Designing a nanobody against a DUF6504 domain-containing protein

The nanobody covers a surface formed mostly by β-strands, with an adjoining loop, on a DUF6504 domain-containing protein from an Anaerolineae bacterium. Every structure and every change in binding described here comes from prediction, not measurement.

Target: MPTTIFQLITVELPVGAGHDALPAAFWWHGRRYEIAGYGRRWQDEDESWQHLLAQTRAGDTVELRRHGQTGEWQLARAWWQDAAV

Starting nanobody: QVQLVESGGGLVQAGGSLRLSCTASGRTSDLWNVAWFRQAPGKERDRVSAILLDTGYAWYHDSVKGRFTISRDNAKNTVYLQMNSLKPEDTAVYYCAAPSNRPSGSPSPYDYWGQGTQVTVSS

The two are predicted to dock like this:
């Protein structure tokens, strides 16, 4: 089962990237997670949240989301590679 | 829908090598990530390796680092797992898997699975 989180995070954008760029890393509970690549993206029907699947360099799969109005990011769900499947 | 088919399994002596293939068909443009899992008798299904299809970035579980190599040929919609220096504890059914393009609260991001291919490593 994924870990359901829905907590605000701090993201790092690539150097020189605009505000619409996808994160290169994020911080959650004092730990930095580098992103190795991106998967599916989708938007809520009311355009409130823009969602993104990503894989960390450690092999975790995460769902990140950005609020369409505020631009704030959340870690929505995580499939930690150390958790039982 | 995506369909995945594994091939290349078999019986091999310890220290030997095998190459597994995972060929995707159907809506393959939605694929971004392919992983290999294995399940030994009486054990949980474990992820062994994964590859990002656009960059070729590879992830390996520590138990296989240095022995297994994952690769892809996007033109053939195929991902390979080269398994070298095989040990009896590598004996398992090996599955390839890929995430769907519609996450639905599933317990796993990997919704598409092959039927598996048996790898048996004798001592």
């Amino acid at each position: 089962m994924p870990t359901t989180i829905f907590q605000l995070i701090t993201v790092e954008l690539p150097v020189g990237a605009g505000h619409d760029a996808l994160p290169a890393a994020f911080w959650w509970h004092g730990r930095r997670y580098e992103i190795a690549g991106y998967g599916r993206r989708w938007q809520d029907e009311d355009e409130s949240w823009q969602h993104l699947l990503a894989q960390t360099r450690a092999g975790d799969t995460v769902e990140l989301r950005r609020h369409g109005q505020t631009g704030e990011w959340q870690l929505a769900r995580a499939w930690w590679q150390d958790a039982a499947v | 829908q995506v369909q995945l088919v594994e091939s290349g399994g078999g019986l091999v002596q310890a220290g030997g090598s095998l190459r597994l293939s995972c060929t995707a068909s159907g809506r393959t443009s939605d694929l971004w990530n392919v992983a290999w899992f294995r399940q030994a008798p009486g054990k949980e299904r474990d992820r062994v390796s994964a590859i990002l299809l656009d960059t070729g970035y590879a992830w390996y579980h520590d138990s296989v680092k240095g022995r297994f190599t994952i690769s892809r040929d996007n033109a053939k919609n195929t991902v390979y797992l080269q398994m070298n220096s095989l040990k009896p504890e590598d004996t398992a059914v090996y599955y390839c898997a890929a995430p769907s393009n519609r996450p639905s609260g599933s317990p796993s991001p990997y919704d598409y699975w092959g039927q598996g291919t048996q790898v048996t490593v004798s001592s």

Residues are numbered sequentially along each chain, not by an antibody scheme. Swaps are always in the binder, and each design is compared with the template, the best design so far.

What do N33F and P109Q do together? In CDR1, Asn33 hydrogen-bonds to the target's Gln55, while Pro109 in CDR3 rests on the target's Thr61 and Trp79. Result: the design ranks worse and has no reliable pose, so neither swap can be singled out.

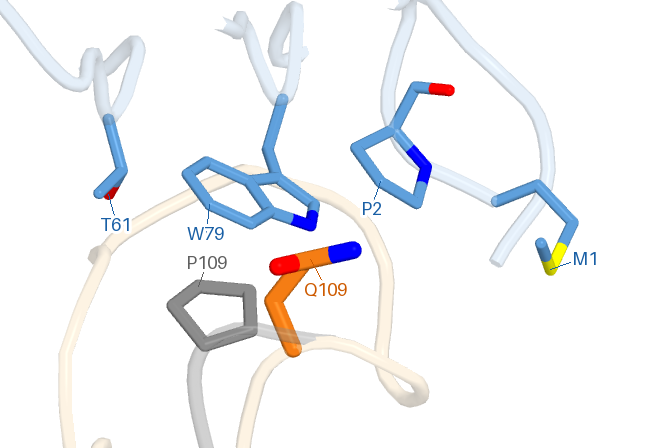
P109Q overlaid on the earlier pose near the target's Thr61 and Trp79, with the old side chain gray, the new one orange and target residues blue. Here and below, any dashes link polar atoms that lie close in one sampled model; only those that persist from model to model count as bonds in the text.

How does N101L fare in CDR3, where the backbone of Asn101 hydrogen-bonds to the target's Arg40? Result: the ranking hardly moves, and the template stays. Leucine packs against Arg40 instead, perhaps trading one modest contact for another.

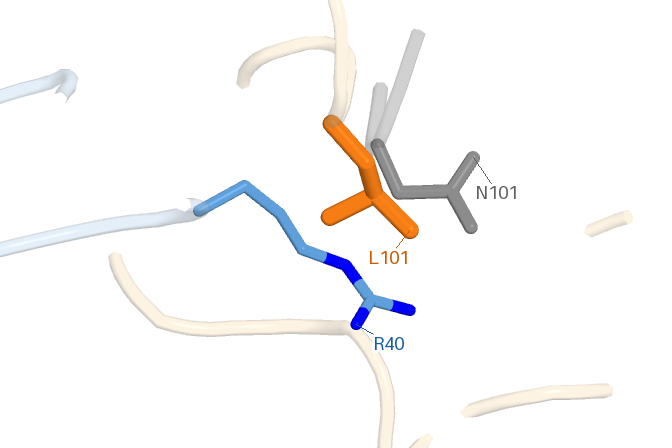
N101L beside the target's Arg40.

What about P103V with G105K, both in CDR3? Pro103 lies against the target's Arg40 and Trp42, and Gly105 grazes its Arg77. Result: the pair is computed to be unfavorable, with no dependable pose. Replacing proline and glycine may disturb the loop's shape.

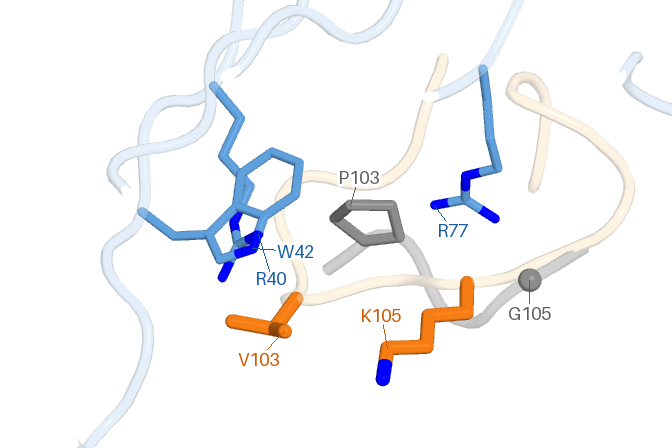
P103V and G105K overlaid on the earlier pose, near the target's Arg40, Trp42 and Arg77.

What follows from Y57F and P109L? Tyr57 in CDR2 packs against the target's Ala36 and Arg57 and hydrogen-bonds to that arginine's backbone, while Pro109 covers the target's Thr61 and Trp79. Result: the modelled interaction gets stronger, and both swaps enter the template. Both new residues keep their packing partners, and the binder's Trp32 reaches the target's Thr61, although hydrogen bonds from binder positions 57, 101 and 107 disappear. Better nonpolar fit may outweigh those losses.

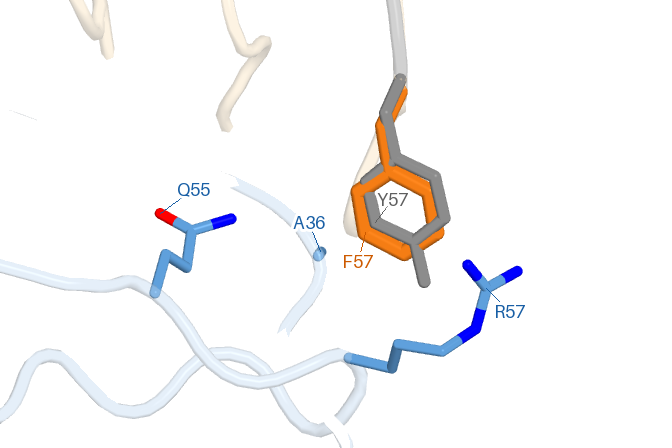
Y57F among the target's Ala36, Gln55 and Arg57.

How do N33Y and L52N fare? Asn33 bonds to the target's Gln55, and Leu52 in CDR2 packs against that glutamine and the target's Ala36. Result: the design ranks far worse, with no trustworthy pose. Added bulk at 33, lost nonpolar contact at 52, or both could be responsible.

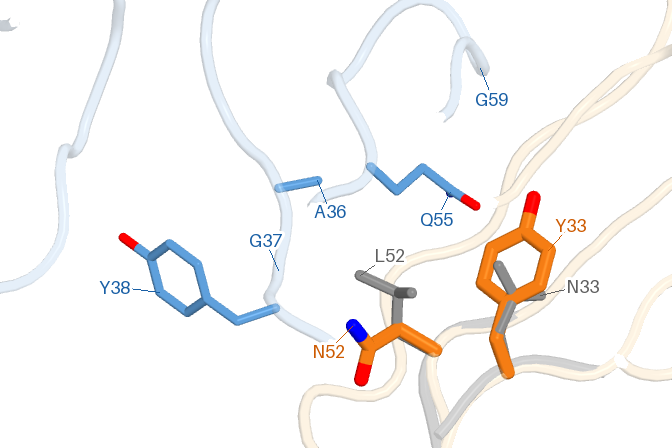
L52N and N33Y overlaid on the earlier pose, near the target's Ala36, Gly37 and Gln55.

What does L109Q do alone, given that Leu109 lies on the target's Thr61 and Trp79? Result: the modelled interaction gets much weaker, and no pose is convincing. A polar amide probably suits this largely nonpolar patch poorly, which may also help explain the first design.

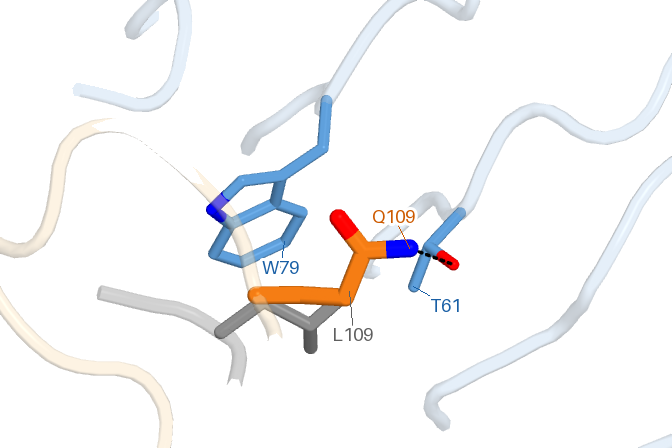
L109Q beside the target's Thr61 and Trp79.

What happens with W59Y in CDR2? Trp59 hydrogen-bonds to the backbone of the target's Ala58 and packs against its Gly59 and Gln81. Result: the design is less likely to bind, by the model. Tyrosine touches Ala58 and Gly59 but loses the bond and the Gln81 contact, suggesting that tryptophan's ring NH and breadth matter.

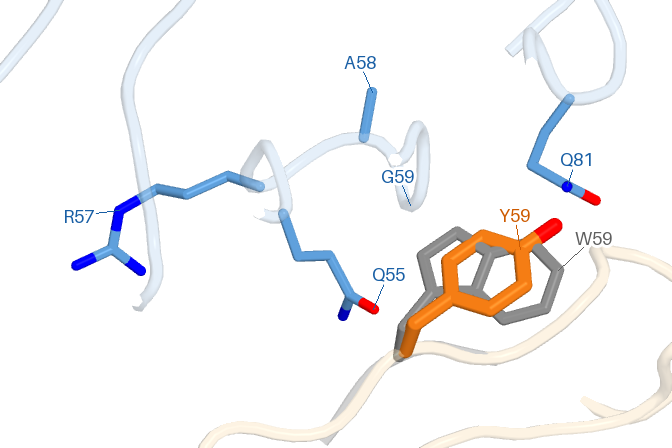
W59Y near the target's Ala58, Gly59 and Gln81.

How does T55N fare in CDR2, where Thr55 only brushes the target's Ala36? Result: it ranks better and joins the template. The pose shifts, and asparagine hydrogen-bonds to the Ala36 backbone, which its longer polar side chain probably reaches more easily.

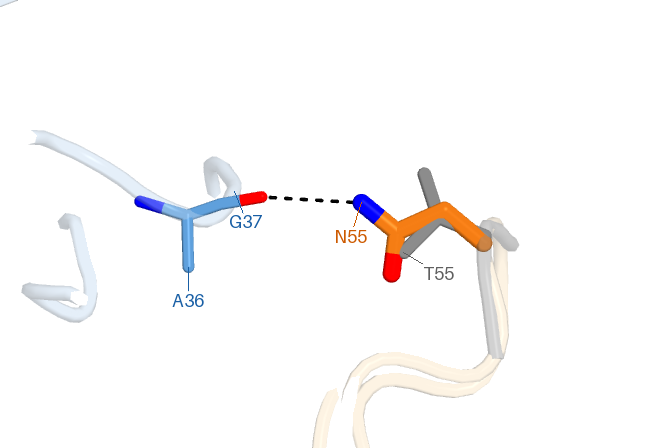
T55N beside the target's Ala36 and Gly37.

What comes of F57M with P103M? Phe57 rests on the target's Ala36 and Arg57, while Pro103 now just skims its Arg40. Result: the pair is computed to be strongly unfavorable. In a shifted pose, Met103 meets the target's Trp42, and Met57 keeps Ala36 but loses Arg57. The missing ring may matter, though the swaps cannot be separated.

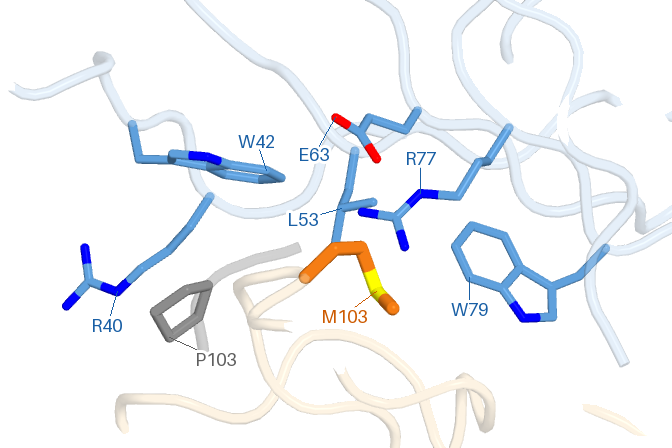
P103M near the target's Arg40, Trp42 and Trp79.

What is the effect of L52D, where leucine contacts the target's Ala36, Gly37 and Gln55? Result: the modelled interaction weakens. Aspartate makes no lasting contact, and a new salt bridge from the binder's Asp54 to the target's Arg41 does not compensate. The site seems to prefer a nonpolar side chain.

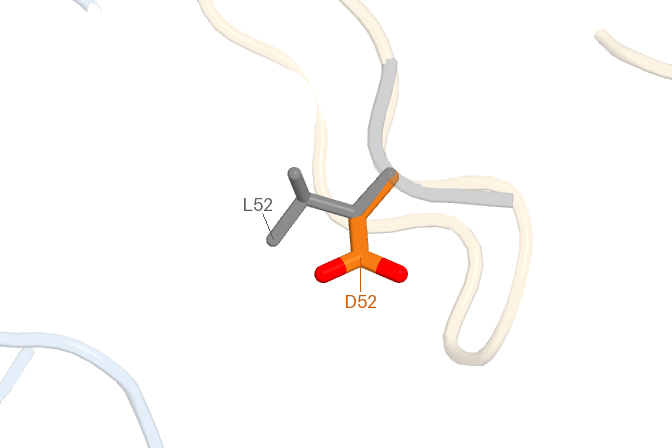
L52D with the old binder overlaid on the new pose, and no target residue near enough to draw.

How does F57L fare, with Phe57 lying against the target's Ala36 and Arg57? Result: it ranks far worse, and the pose becomes uncertain. Nonpolar character alone seems insufficient, perhaps because a flat ring fits better along the arginine.

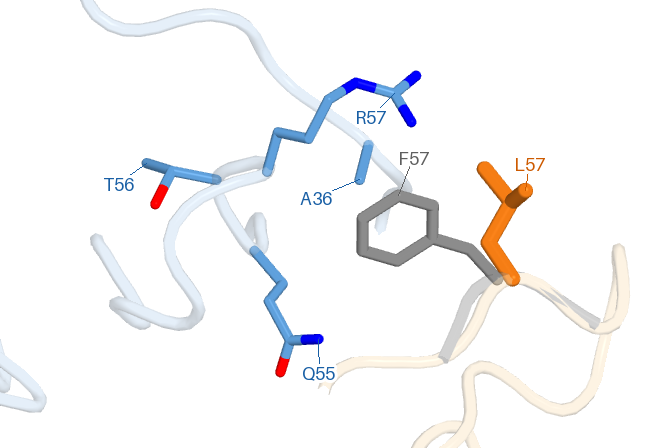
F57L near the target's Ala36 and Arg57.

What does P103Q do, given Pro103's faint contact with the target's Arg40? Result: predicted binding is about unchanged, and the template stays. Glutamine finds no stable partner. Proline thus appears dispensable here, which casts more suspicion on F57M in the earlier pair.

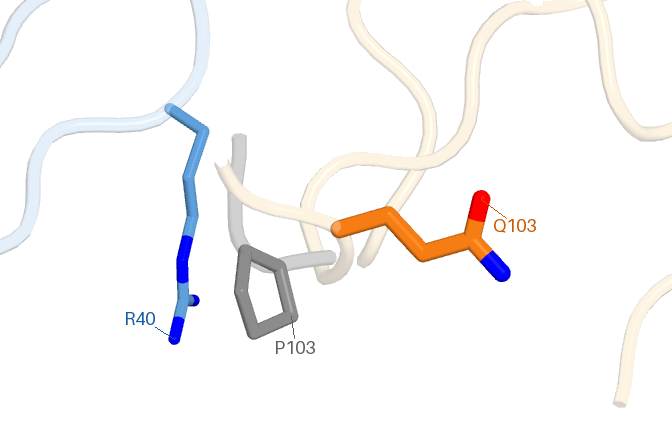
P103Q beside the target's Arg40.

What about N101R? Asn101 packs against the target's Arg40 and bonds to it through its own backbone. Result: the swap is computed to be unfavorable. The new arginine only grazes the target's Arg41 and Trp42, possibly because the target's nearby positive charges repel it.

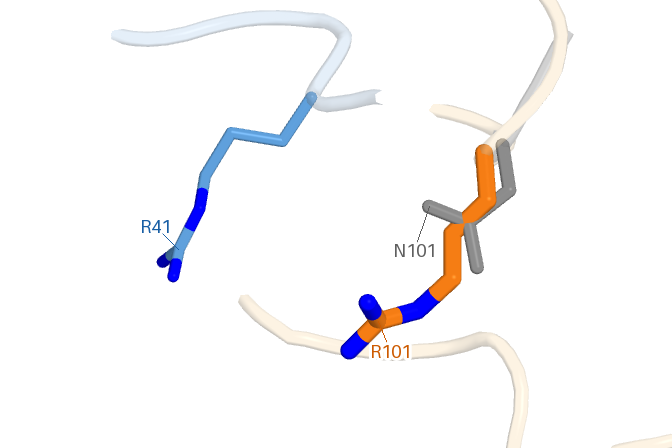
N101R near the target's Arg41, with the old binder overlaid on the new pose.

How do N55Y and S104V fare together? Asn55 bonds to the backbone of the target's Ala36, and Ser104 in CDR3 brushes its Arg40. Result: the design ranks worse. As the pose shifts, Tyr55 meets the target's Gly37 and Tyr38, and Val104 meets its Trp42 and Glu63. That packing may not repay the lost hydrogen bond.

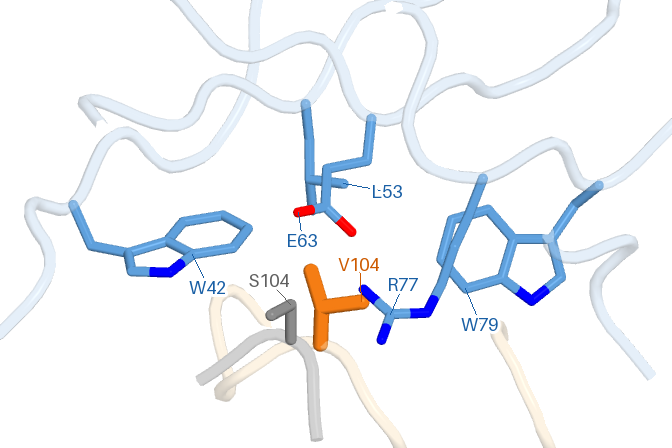
S104V near the target's Trp42 and Glu63.

What happens with N33D and R102E? Asn33 bonds to the target's Gln55, and Arg102 in CDR3 makes slight contact with its Arg40. Result: the ranking is much the same, so neither is kept. Aspartate, similar in shape to asparagine, preserves the bond, while glutamate stays at the fringe of Arg40 without forming a salt bridge.

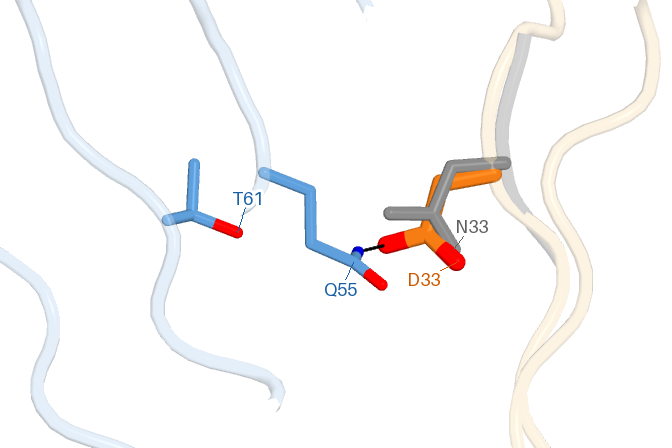
N33D near the target's Gln55 and Thr61.

What does P99I do in CDR3, where Pro99 has no consistent contact with the target? Result: the design is far more likely to bind, by the model, and becomes the template. Isoleucine only lightly touches the target's Arg40 and Leu53, but the pose shifts. The binder's Trp32 now bonds to the backbone of the target's Tyr38, the Ser100 backbone bonds to the target's Arg40, and Asn101 settles on the target's Gly39. The benefit is probably indirect, as removing proline's constraint may let the loop reseat.

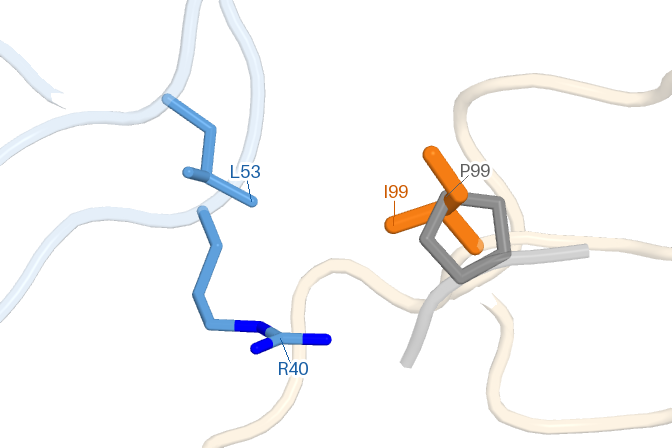
P99I near the target's Arg40 and Leu53.

How does the reversion L109P fare, with Leu109 still on the target's Thr61 and Trp79? Result: it ranks worse. Proline keeps both partners and adds a backbone hydrogen bond to the target's Arg40, so the contacts do not explain the drop. The comparison does show that the model prefers leucine in this template.

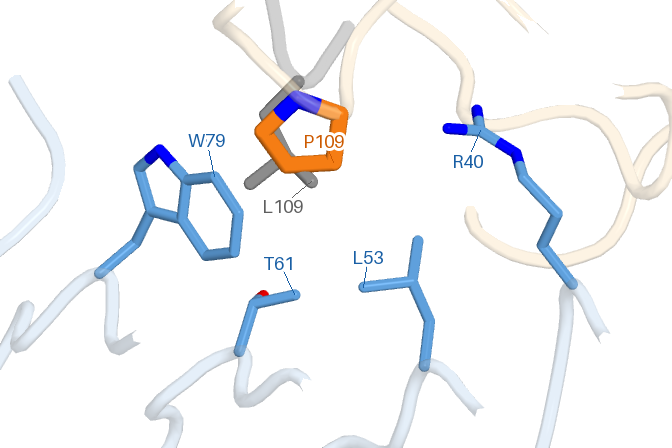
L109P among the target's Arg40, Thr61 and Trp79.

What is the effect of I99Y, where isoleucine skims the target's Arg40 and Leu53? Result: the modelled interaction gets much weaker. Tyrosine packs against and bonds to the target's Thr61, but the binder's Leu52 leaves the target's Ala36 and Gly37. The binder's Ser100 also loses its bond to the target's Arg40, which the like-charged Arg102 now approaches. The bulky ring probably unsettles its neighbors.

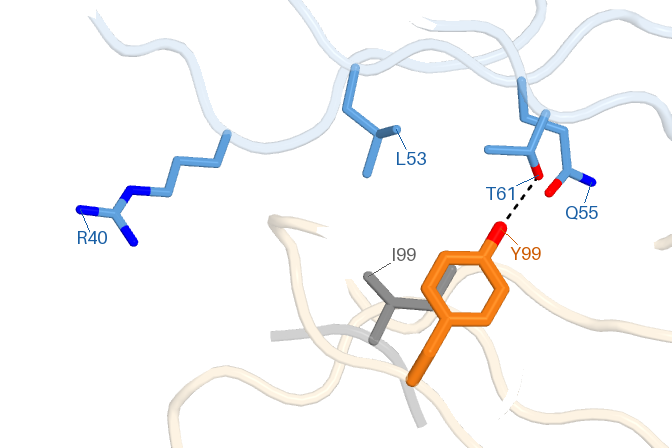
I99Y near the target's Arg40, Leu53 and Thr61.

What do W32R and L109V do together? Trp32 in CDR1 spreads over the target's Tyr38, Gly39, Leu53, Ala54 and Gln55 and bonds to the Tyr38 backbone, while Leu109 covers the target's Thr61 and Trp79. Result: the design ranks far worse, with no credible pose. Losing the broad ring is a plausible cause, but the shorter valine may contribute.

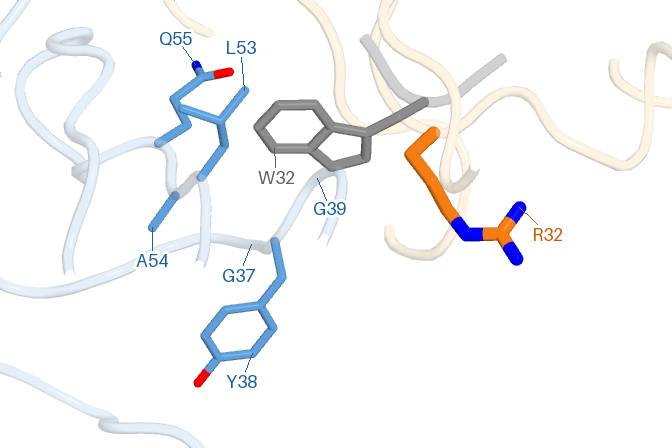
W32R near the target's Tyr38, Gly39, Leu53 and Gln55.

The best design carries T55N, Y57F, P99I and P109L. It ranks far better than the start, and its interface is predicted with confidence.

Final nanobody: QVQLVESGGGLVQAGGSLRLSCTASGRTSDLWNVAWFRQAPGKERDRVSAILLDNGFAWYHDSVKGRFTISRDNAKNTVYLQMNSLKPEDTAVYYCAAISNRPSGSPSLYDYWGQGTQVTVSS

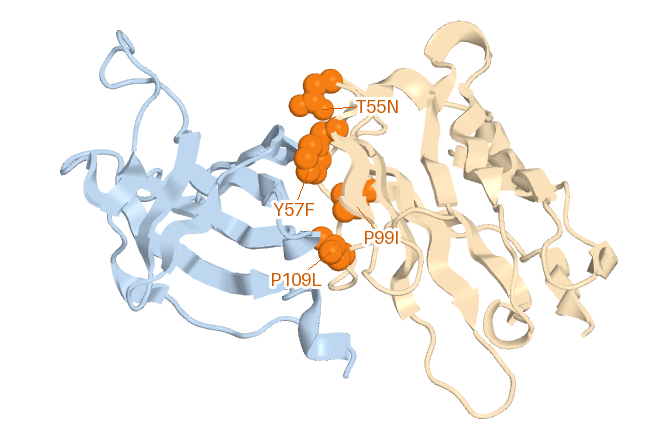
The whole final complex, with the target pale blue, the binder pale orange and side chains that differ from the start as orange spheres.

The predictions favor a binder that covers this target's strands with aromatic and nonpolar side chains: Trp32 over the target's Tyr38, Gly39 and Leu53, Leu52 and Phe57 around its Ala36, and Leu109 on its Thr61 and Trp79. Trp32 is supported mainly by its contacts, since it is never swapped alone.

Hydrogen bonds surround this packing. The binder's Asn55, Trp59 and framework Arg47 reach the target's backbone at Ala36, Ala58 and Gly59 respectively, and a small polar residue at binder position 33 meets the target's Gln55. Ile99 appears to help seat CDR3, whose residues 100 to 102 bond to the target's Arg40 while its Asp111 forms a salt bridge there. Binder position 103 seems more forgiving.

The predictions argue against glutamine or proline at binder position 109, aspartate at 52, losing the ring at 57, shrinking it at 59, arginine at 101, and proline or a bulky tyrosine at 99.